Side-chain replacements in a minibinder against a Sphingomonas oxidoreductase

The target is an SgcJ/EcaC family oxidoreductase from Sphingomonas.

Target sequence: MRRLMLIAAIGLALSACEVQKNQEGSAANAASDDPAAIVAAVEDSWRSGSAETAMAHYAPDAVVFSTGSLAPTSDRNVVTRETAGFMAMKPADFTVTERNTQKLDDDTIVSSGIVGFTAQVGPARQMLRARFTQVLQKQPDRRWLIVHEHMSLPPAGAPLP

Starting binder sequence: SEAARQAAIEKTNDKMVIVRALLAFLIQVILQNKAALARNHHHNHLAKKLKKEIKMLTKIFKEEVAKLKRLQAKLARLKAM

Structure prediction before any mutation:
Amino acid sequence: MRRLMLIAAIGLALSACEVQKNQEGSAANAASDDPAAIVAAVEDSWRSGSAETAMAHYAPDAVVFSTGSLAPTSDRNVVTRETAGFMAMKPADFTVTERNTQKLDDDTIVSSGIVGFTAQVGPARQMLRARFTQVLQKQPDRRWLIVHEHMSLPPAGAPLP
Amino acid sequence: SEAARQAAIEKTNDKMVIVRALLAFLIQVILQNKAALARNHHHNHLAKKLKKEIKMLTKIFKEEVAKLKRLQAKLARLKAM
């Protein structure tokens, strides 16, 4: 990941469960430009356990900052490997707290929050959290893709999840 | 062959990605347990449990760091061939 970076994308899958429930009465086409539905679709991709499904939500040249790396990357192959490595940890039980979704204009959404999840860490499953910011942009083909992602670990002394 | 070398590079990169992700999560869990220990150091049973968990996680962390170093050396050798 950006072994850690793809935690944020998985955290968005948990937000998708909560947001998707709130959107059950919406028409399918309305969901494509509704900020909550756009964020929900990104977040749903992580429950698949599939790096390919998750990576479909990233622009080819998305800029990604991982919690484990000083430097960002725009190398899609690196981001894809990080996604696959994360899915190999069998992440589950996603929740999003401190959620904020800002529609900055017709083509730009900023999604942020705290993603919580369980994953296999060494010999045992552990409860983990990460702070995230994702910028999603409507592409010329009308898909909404992540163009920028930034992840950070909780600060030292943060309450246990 | 060049194809075999490139395949080995990709396999090594894949392993390094997994190890780096595991290290980042281990840091998070270790820090969480240390914070809990600081808050509960006067509770004998809980403090002993947290110290044991921290010790086990730290051992695993060190093992994964050593693995990452070996993978980094392998990658450098493969790229230099």
């Amino acid at each position: 990941m950006r072994r850690l970076m793809l935690i944020a994308a998985i955290g968005l899958a948990l937000s998708a469960c909560e947001v998707q429930k709130n959107q059950e009465g919406s028409a399918a086409n309305a969901a494509s430009d509704d900020p909550a539905a756009i964020v929900a679709a990104v977040e749903d991709s992580w429950r698949s356990g599939s790096a390919e499904t998750a990576m479909a939500h990233y622009a080819p040249d998305a800029v990604v900052f991982s919690t484990g790396s000083l430097a960002p990357t725009s190398d899609r192959n690196v981001v894809t490997r990080e996604t696959a490595g994360f899915m190999a940890m069998k992440p589950a039980d996603f929740t999003v707290t401190e959620r904020n979704t800002q529609k900055l204009d017709d083509d730009t959404i900023v999604s942020s929050g705290i993603v919580g999840f369980t994953a296999q860490v060494g010999p045992a499953r552990q409860m983990l959290r990460a702070r995230f910011t994702q910028v999603l942009q409507k592409q010329p083909d009308r898909r909404w893709l992540i163009v920028h992602e930034h992840m950070s670990l909780p600060p030292a002394g943060a309450p246990l999840p | 062959s060049e194809a075999a070398r490139q395949a080995a590079i990709e396999k090594t990169n894949d392993k390094m990605v997994i190890v780096r992700a595991l290290l980042a999560f281990l840091i998070q869990v270790i820090l969480q347990n240390k914070a809990a220990l600081a808050r509960n150091h006067h509770h004998n049973h809980l403090a002993k449990k947290l110290k044991k968990e921290i010790k086990m996680l730290t051992k695993i962390f060190k093992e994964e760091v050593a693995k990452l170093k070996r993978l980094q050396a392998k990658l450098a050798r493969l790229k230099a061939m």

Every structure and every change in binding here is a prediction, not a measurement.

1. Q: Could you tell me whether V17->Q, in the binder's first helix, improves affinity for the target?

A: No, predicted affinity is about steady. Valine rests against target R81 and E82, while glutamine keeps only R81, and binder Q28 loses touch with target L153. Those lost contacts seem to cost little. The starting sequence remains the working design.

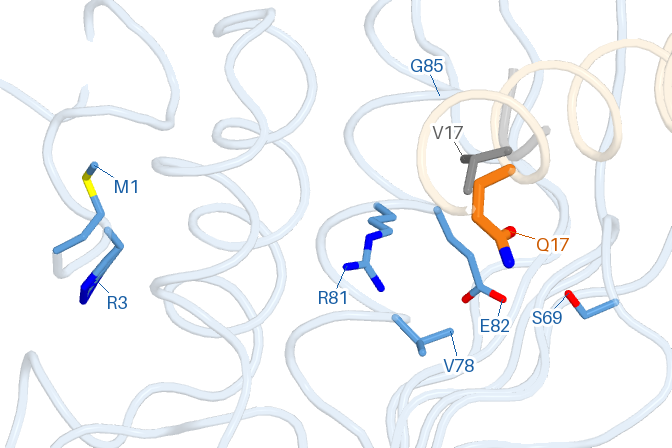
V17->Q near target R81, E82 and G85, with the old side chain in gray, the new one in orange and target residues in blue. In every panel, a dashed line is a polar contact in that particular model; a bond that most other predictions lack is treated as absent in the text.

2. Q: So if I introduce M16->E in the first helix, does binding go down?

A: No, modelled binding holds roughly steady. Neither side chain keeps a consistent contact with the target, which probably explains why the new charge is tolerated, although binder Q28 stops leaning on target R129. The working design keeps M16.

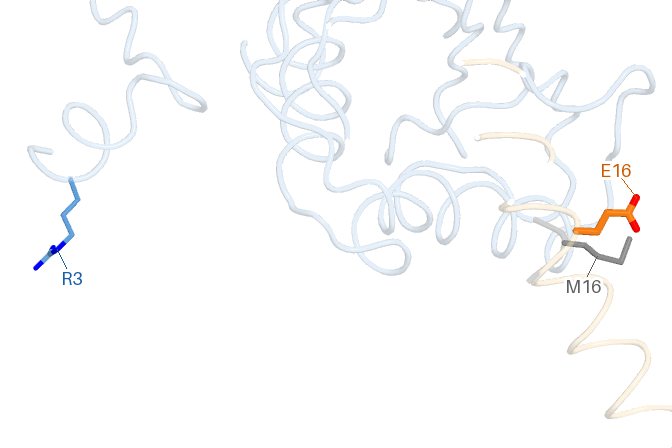
M16->E on the binder, shown with target R3.

3. Q: Does the candidate with I60->Q, in the second helix, bind less well than the working design?

A: No, it is predicted to bind about as well. Isoleucine lies against P123 in a target loop, whereas glutamine meets neighbouring G122. The binder also shifts, and its D14 reaches target R81, so gains and losses may cancel. I60 stays.

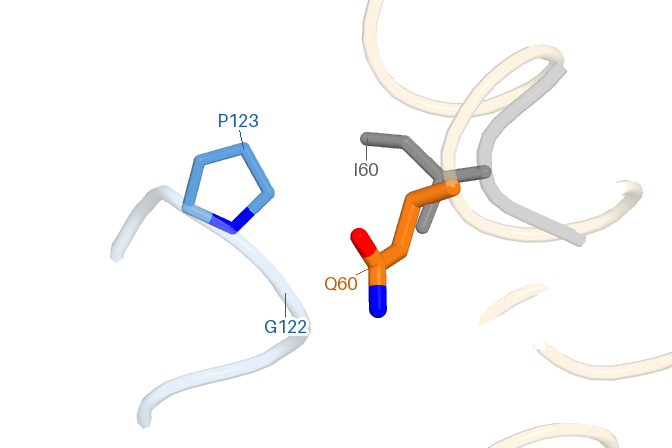
I60->Q beside target G122 and P123.

4. Q: Does F25->A, in the first helix, confer improved recognition of the target?

A: Yes, predicted recognition improves. Phenylalanine touches a hydrophobic patch formed by target F86, M89, F117, V121 and L128, while alanine reaches only V121 and L128. Removing such contacts usually costs binding, so the ring may have been too bulky for the helix to sit comfortably. A25 enters the working design.

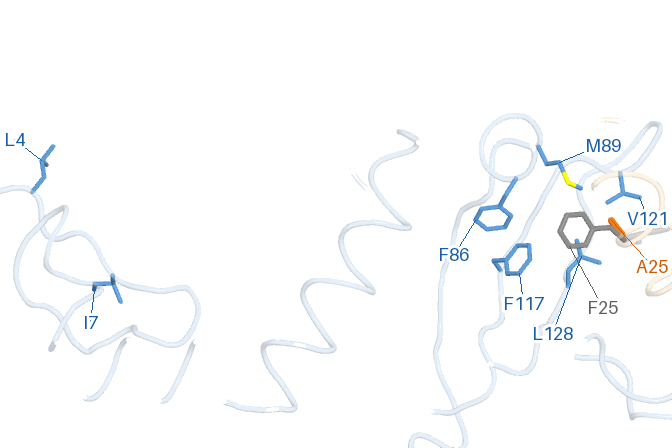
F25->A among target F86, M89, F117, V121 and L128.

5. Q: Is A24->V, next door in the first helix, harmful or helpful?

A: Helpful, according to the prediction. Alanine only grazes the target loop residues T67 and L153, and valine settles against both. Its branched, nonpolar side chain plausibly fills space that alanine leaves empty. V24 is carried forward.

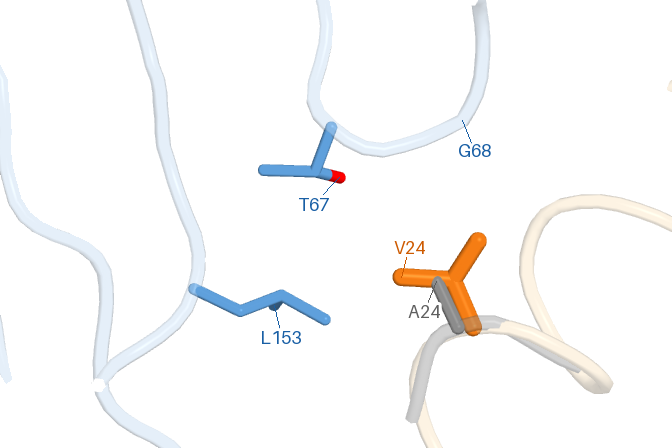
A24->V with target T67, G68 and L153.

6. Q: Would you tell me whether N13->E, in the first helix, improves affinity?

A: No, computed affinity is essentially unchanged. Asparagine already touches target R81, and glutamate adds a salt bridge to it. Pairing charges means partly stripping them of water, which may offset the attraction. The replacement is not kept.

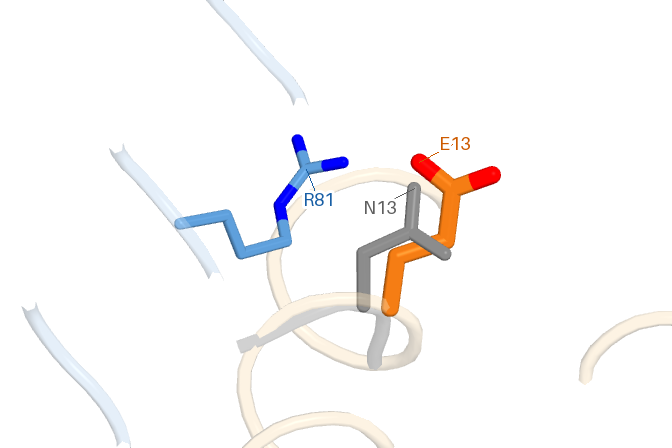
N13->E next to target R81.

7. Q: If I introduce N13->K instead, does binding go down?

A: No, predicted binding goes up. Like asparagine, lysine lies against target R81, but it brings a positive charge close to the arginine's own. That would normally be unfavourable, and the contacts do not explain the gain. K13 joins the working design.

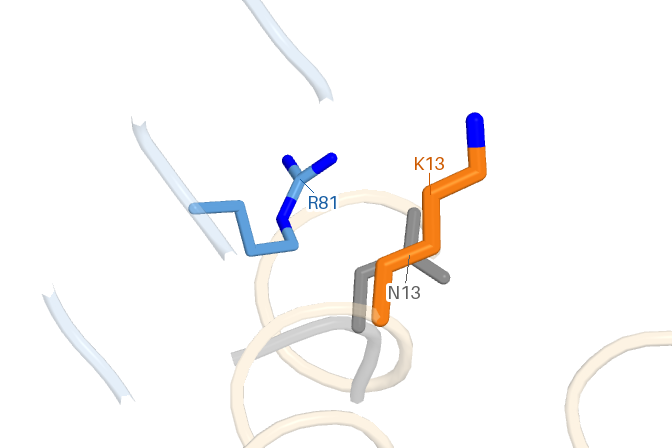
N13->K next to target R81.

8. Q: Does the K13->Q candidate bind the target less well than the working design?

A: Yes, it is predicted to bind less well. Glutamine still touches target R81 and removes the like-charge pairing, but the salt bridge from binder E10 to that arginine disappears. The loss may outweigh any relief from repulsion. K13 stays.

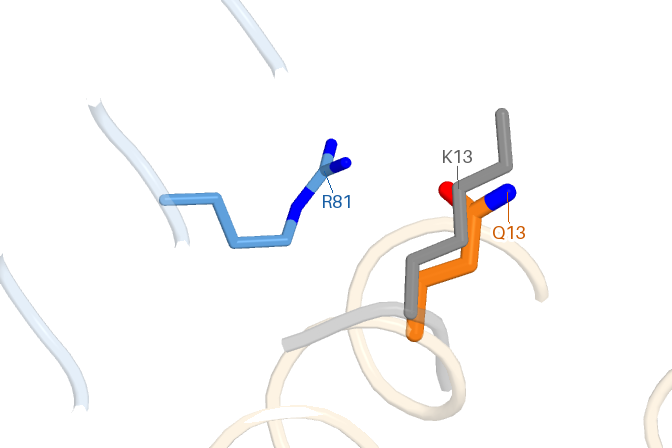
K13->Q alongside target R81.

9. Q: Does D14->Y, in the first helix, give better recognition of the target?

A: No, modelled recognition worsens. In the working design, aspartate forms a salt bridge with target R81. Neutral tyrosine merely brushes target R81 and A84, apparently giving up a charge pair for little packing in return. D14 is retained.

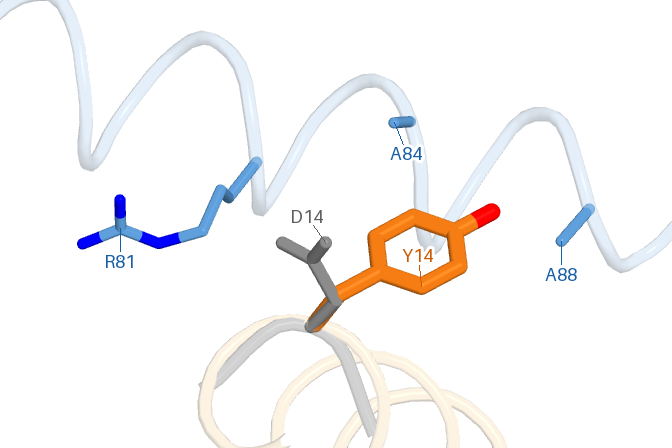
D14->Y with target R81, A84 and A88.

10. Q: Is A25->Y, in the first helix, harmful or helpful?

A: Harmful, by a large predicted margin. Alanine sits against target V121 and L128. Tyrosine keeps L128 and reaches target M89 and F117, but loses V121. As with phenylalanine, the ring probably crowds this patch, and its hydroxyl may be poorly suited to nonpolar surroundings. The working design keeps A25.

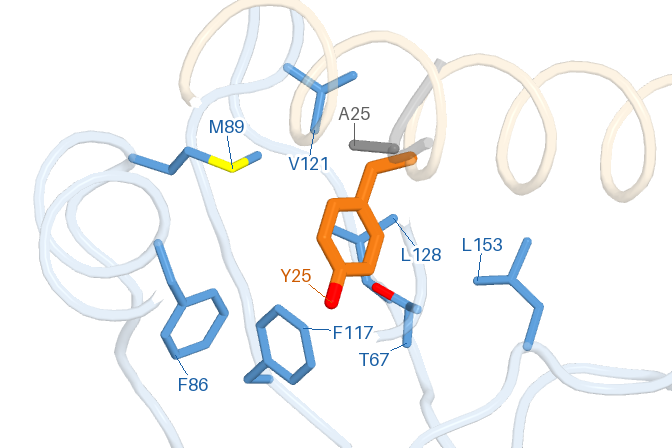
A25->Y among target F86, M89, F117, V121 and L128.

11. Q: May I ask whether I60->Y, in the second helix, improves affinity?

A: No, predicted affinity drops. Tyrosine trades isoleucine's contact with target P123 for one with G122, and binder M56 also comes away from P123. Glutamine makes the same trade without a penalty, so the additional M56 loss or the ring's bulk is the likelier cause. I60 is retained.

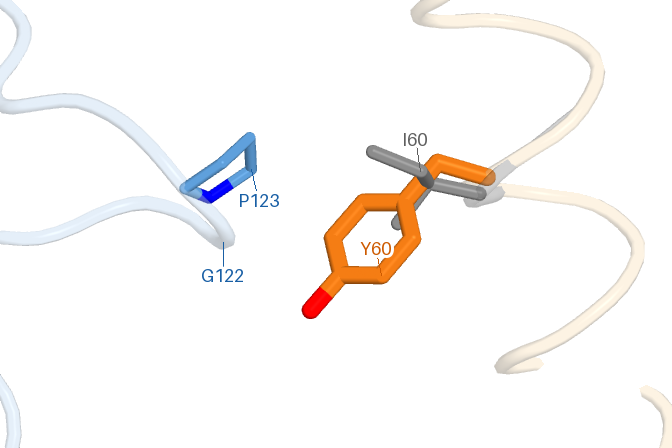
I60->Y beside target G122 and P123.

12. Q: So if I put A25->L into the first helix, does binding go down?

A: Yes, computed binding drops sharply. Leucine keeps alanine's contacts with target V121 and L128 and adds M89 and F117. It has neither ring nor hydroxyl, yet it trails alanine as phenylalanine and tyrosine do, which points to size as the shared problem. A25 stays.

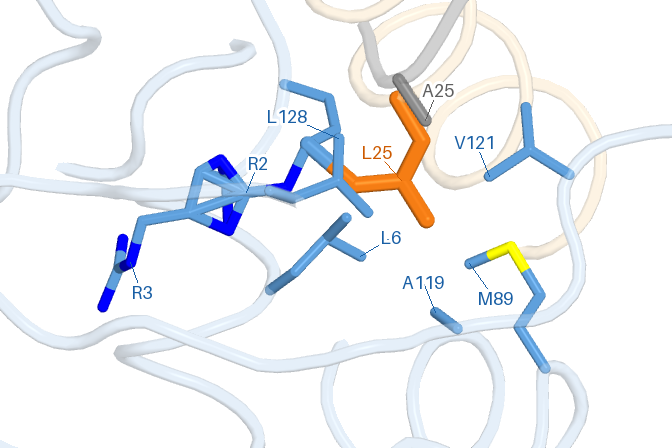
A25->L among target M89, A119, V121 and L128.

13. Q: Does the candidate with K13->G, in the first helix, bind less well than the working design?

A: Yes, it is expected to bind less well. Lysine rests along target R81, which glycine hardly reaches. As with glutamine, binder E10 loses its salt bridge to that arginine, suggesting a common cause. Glycine may also loosen the helix. The working design keeps K13.

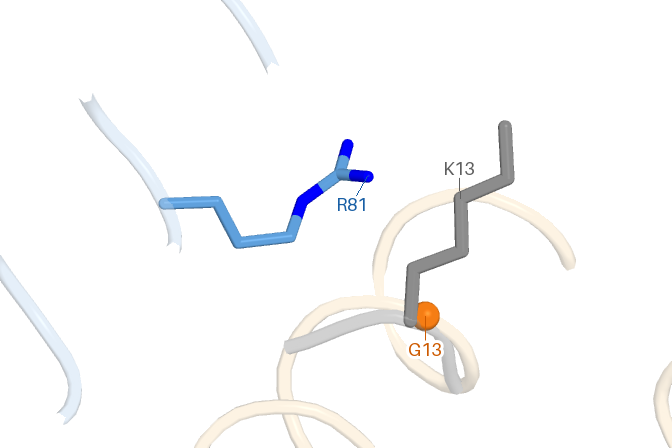
K13->G near target R81.

14. Q: Does V17->A, in the first helix, confer improved recognition of the target?

A: Yes, recognition is predicted to improve. Alanine keeps valine's contact with target R81 and gives up E82. Further along, binder A21 now meets target G85, and binder A25 meets target M89. Glutamine also gives up E82 but brings no benefit, so the gain probably comes from a smaller side chain letting the helix settle closer. A17 is carried forward.

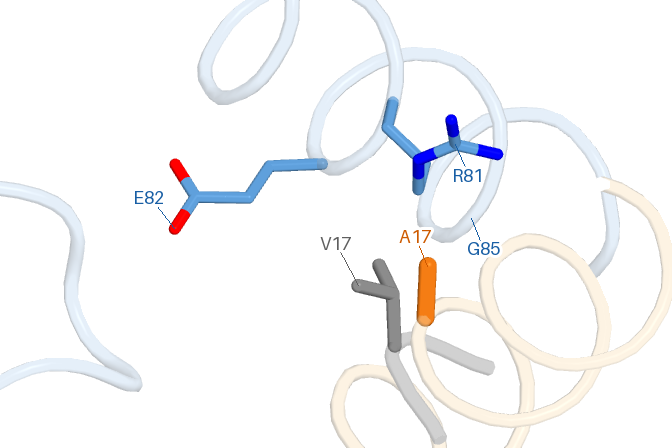
V17->A with target R81, E82 and G85.

15. Q: Is I18->E, in the first helix, harmful or helpful?

A: Neither, as far as the prediction shows. Isoleucine and glutamate both rest against target A88, and glutamate's carbon stem may be enough to maintain that contact. The working design keeps I18.

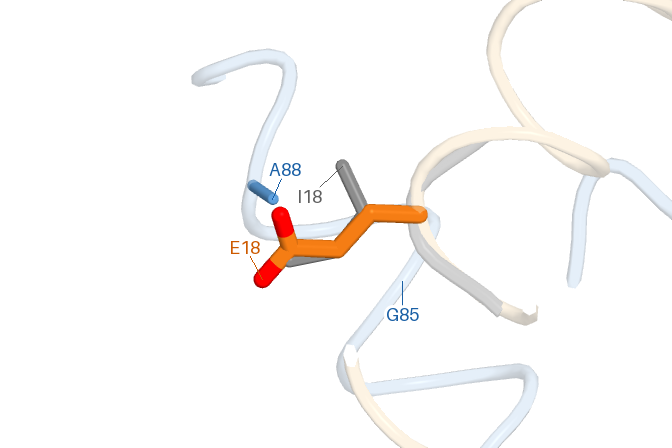
I18->E near target G85 and A88, with the old binder laid onto the new pose.

The best design in the series combines N13->K, V17->A, A24->V and F25->A. It is predicted to bind far better than the starting binder, and its interface is modelled with confidence.

Final binder sequence: SEAARQAAIEKTKDKMAIVRALLVALIQVILQNKAALARNHHHNHLAKKLKKEIKMLTKIFKEEVAKLKRLQAKLARLKAM

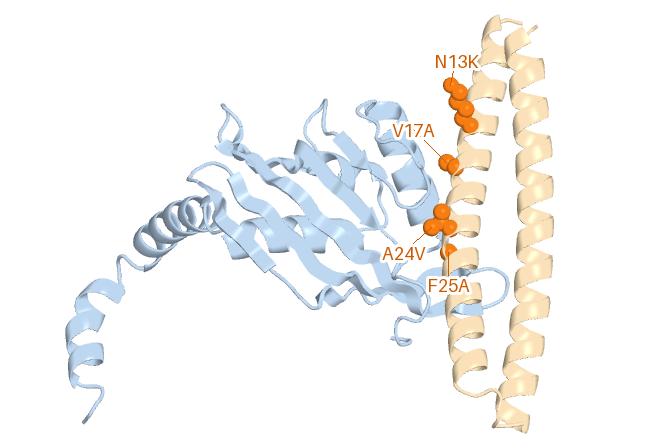
The whole final complex, with the target in pale blue, the binder in pale orange and the side chains that differ from the start as orange spheres.

The predictions favor a binder whose first helix carries most of the interface, with small side chains where it seems to approach the target closely. Alanine is the best residue tried at binder position 17, beside target R81, and at position 25, against target M89, V121 and L128. Binder position 24 benefits from a little more bulk, with valine reaching target T67 and L153. Around target R81, the favored arrangement is salt bridges from binder E10 and D14 together with lysine at 13, though that lysine's advantage is not fully explained.

Other contacts persist without being tested by replacement. Binder L22 and L26 lie against target V121, and binder V29 against target Q126. Binder Q28 and Q32 form hydrogen bonds in the final design with the backbone of target R129 and M127, respectively. From the second helix, binder M56 shares target P123 with binder I60.

Glutamate at binder position 16 or 18 and glutamine at 17 or 60 are tolerated but bring no predicted gain. The choices the predictions disfavor are tyrosine at 14 or 60, glutamine or glycine in place of K13, and above all a bulky side chain at 25, however inviting the hydrophobic patch opposite may look.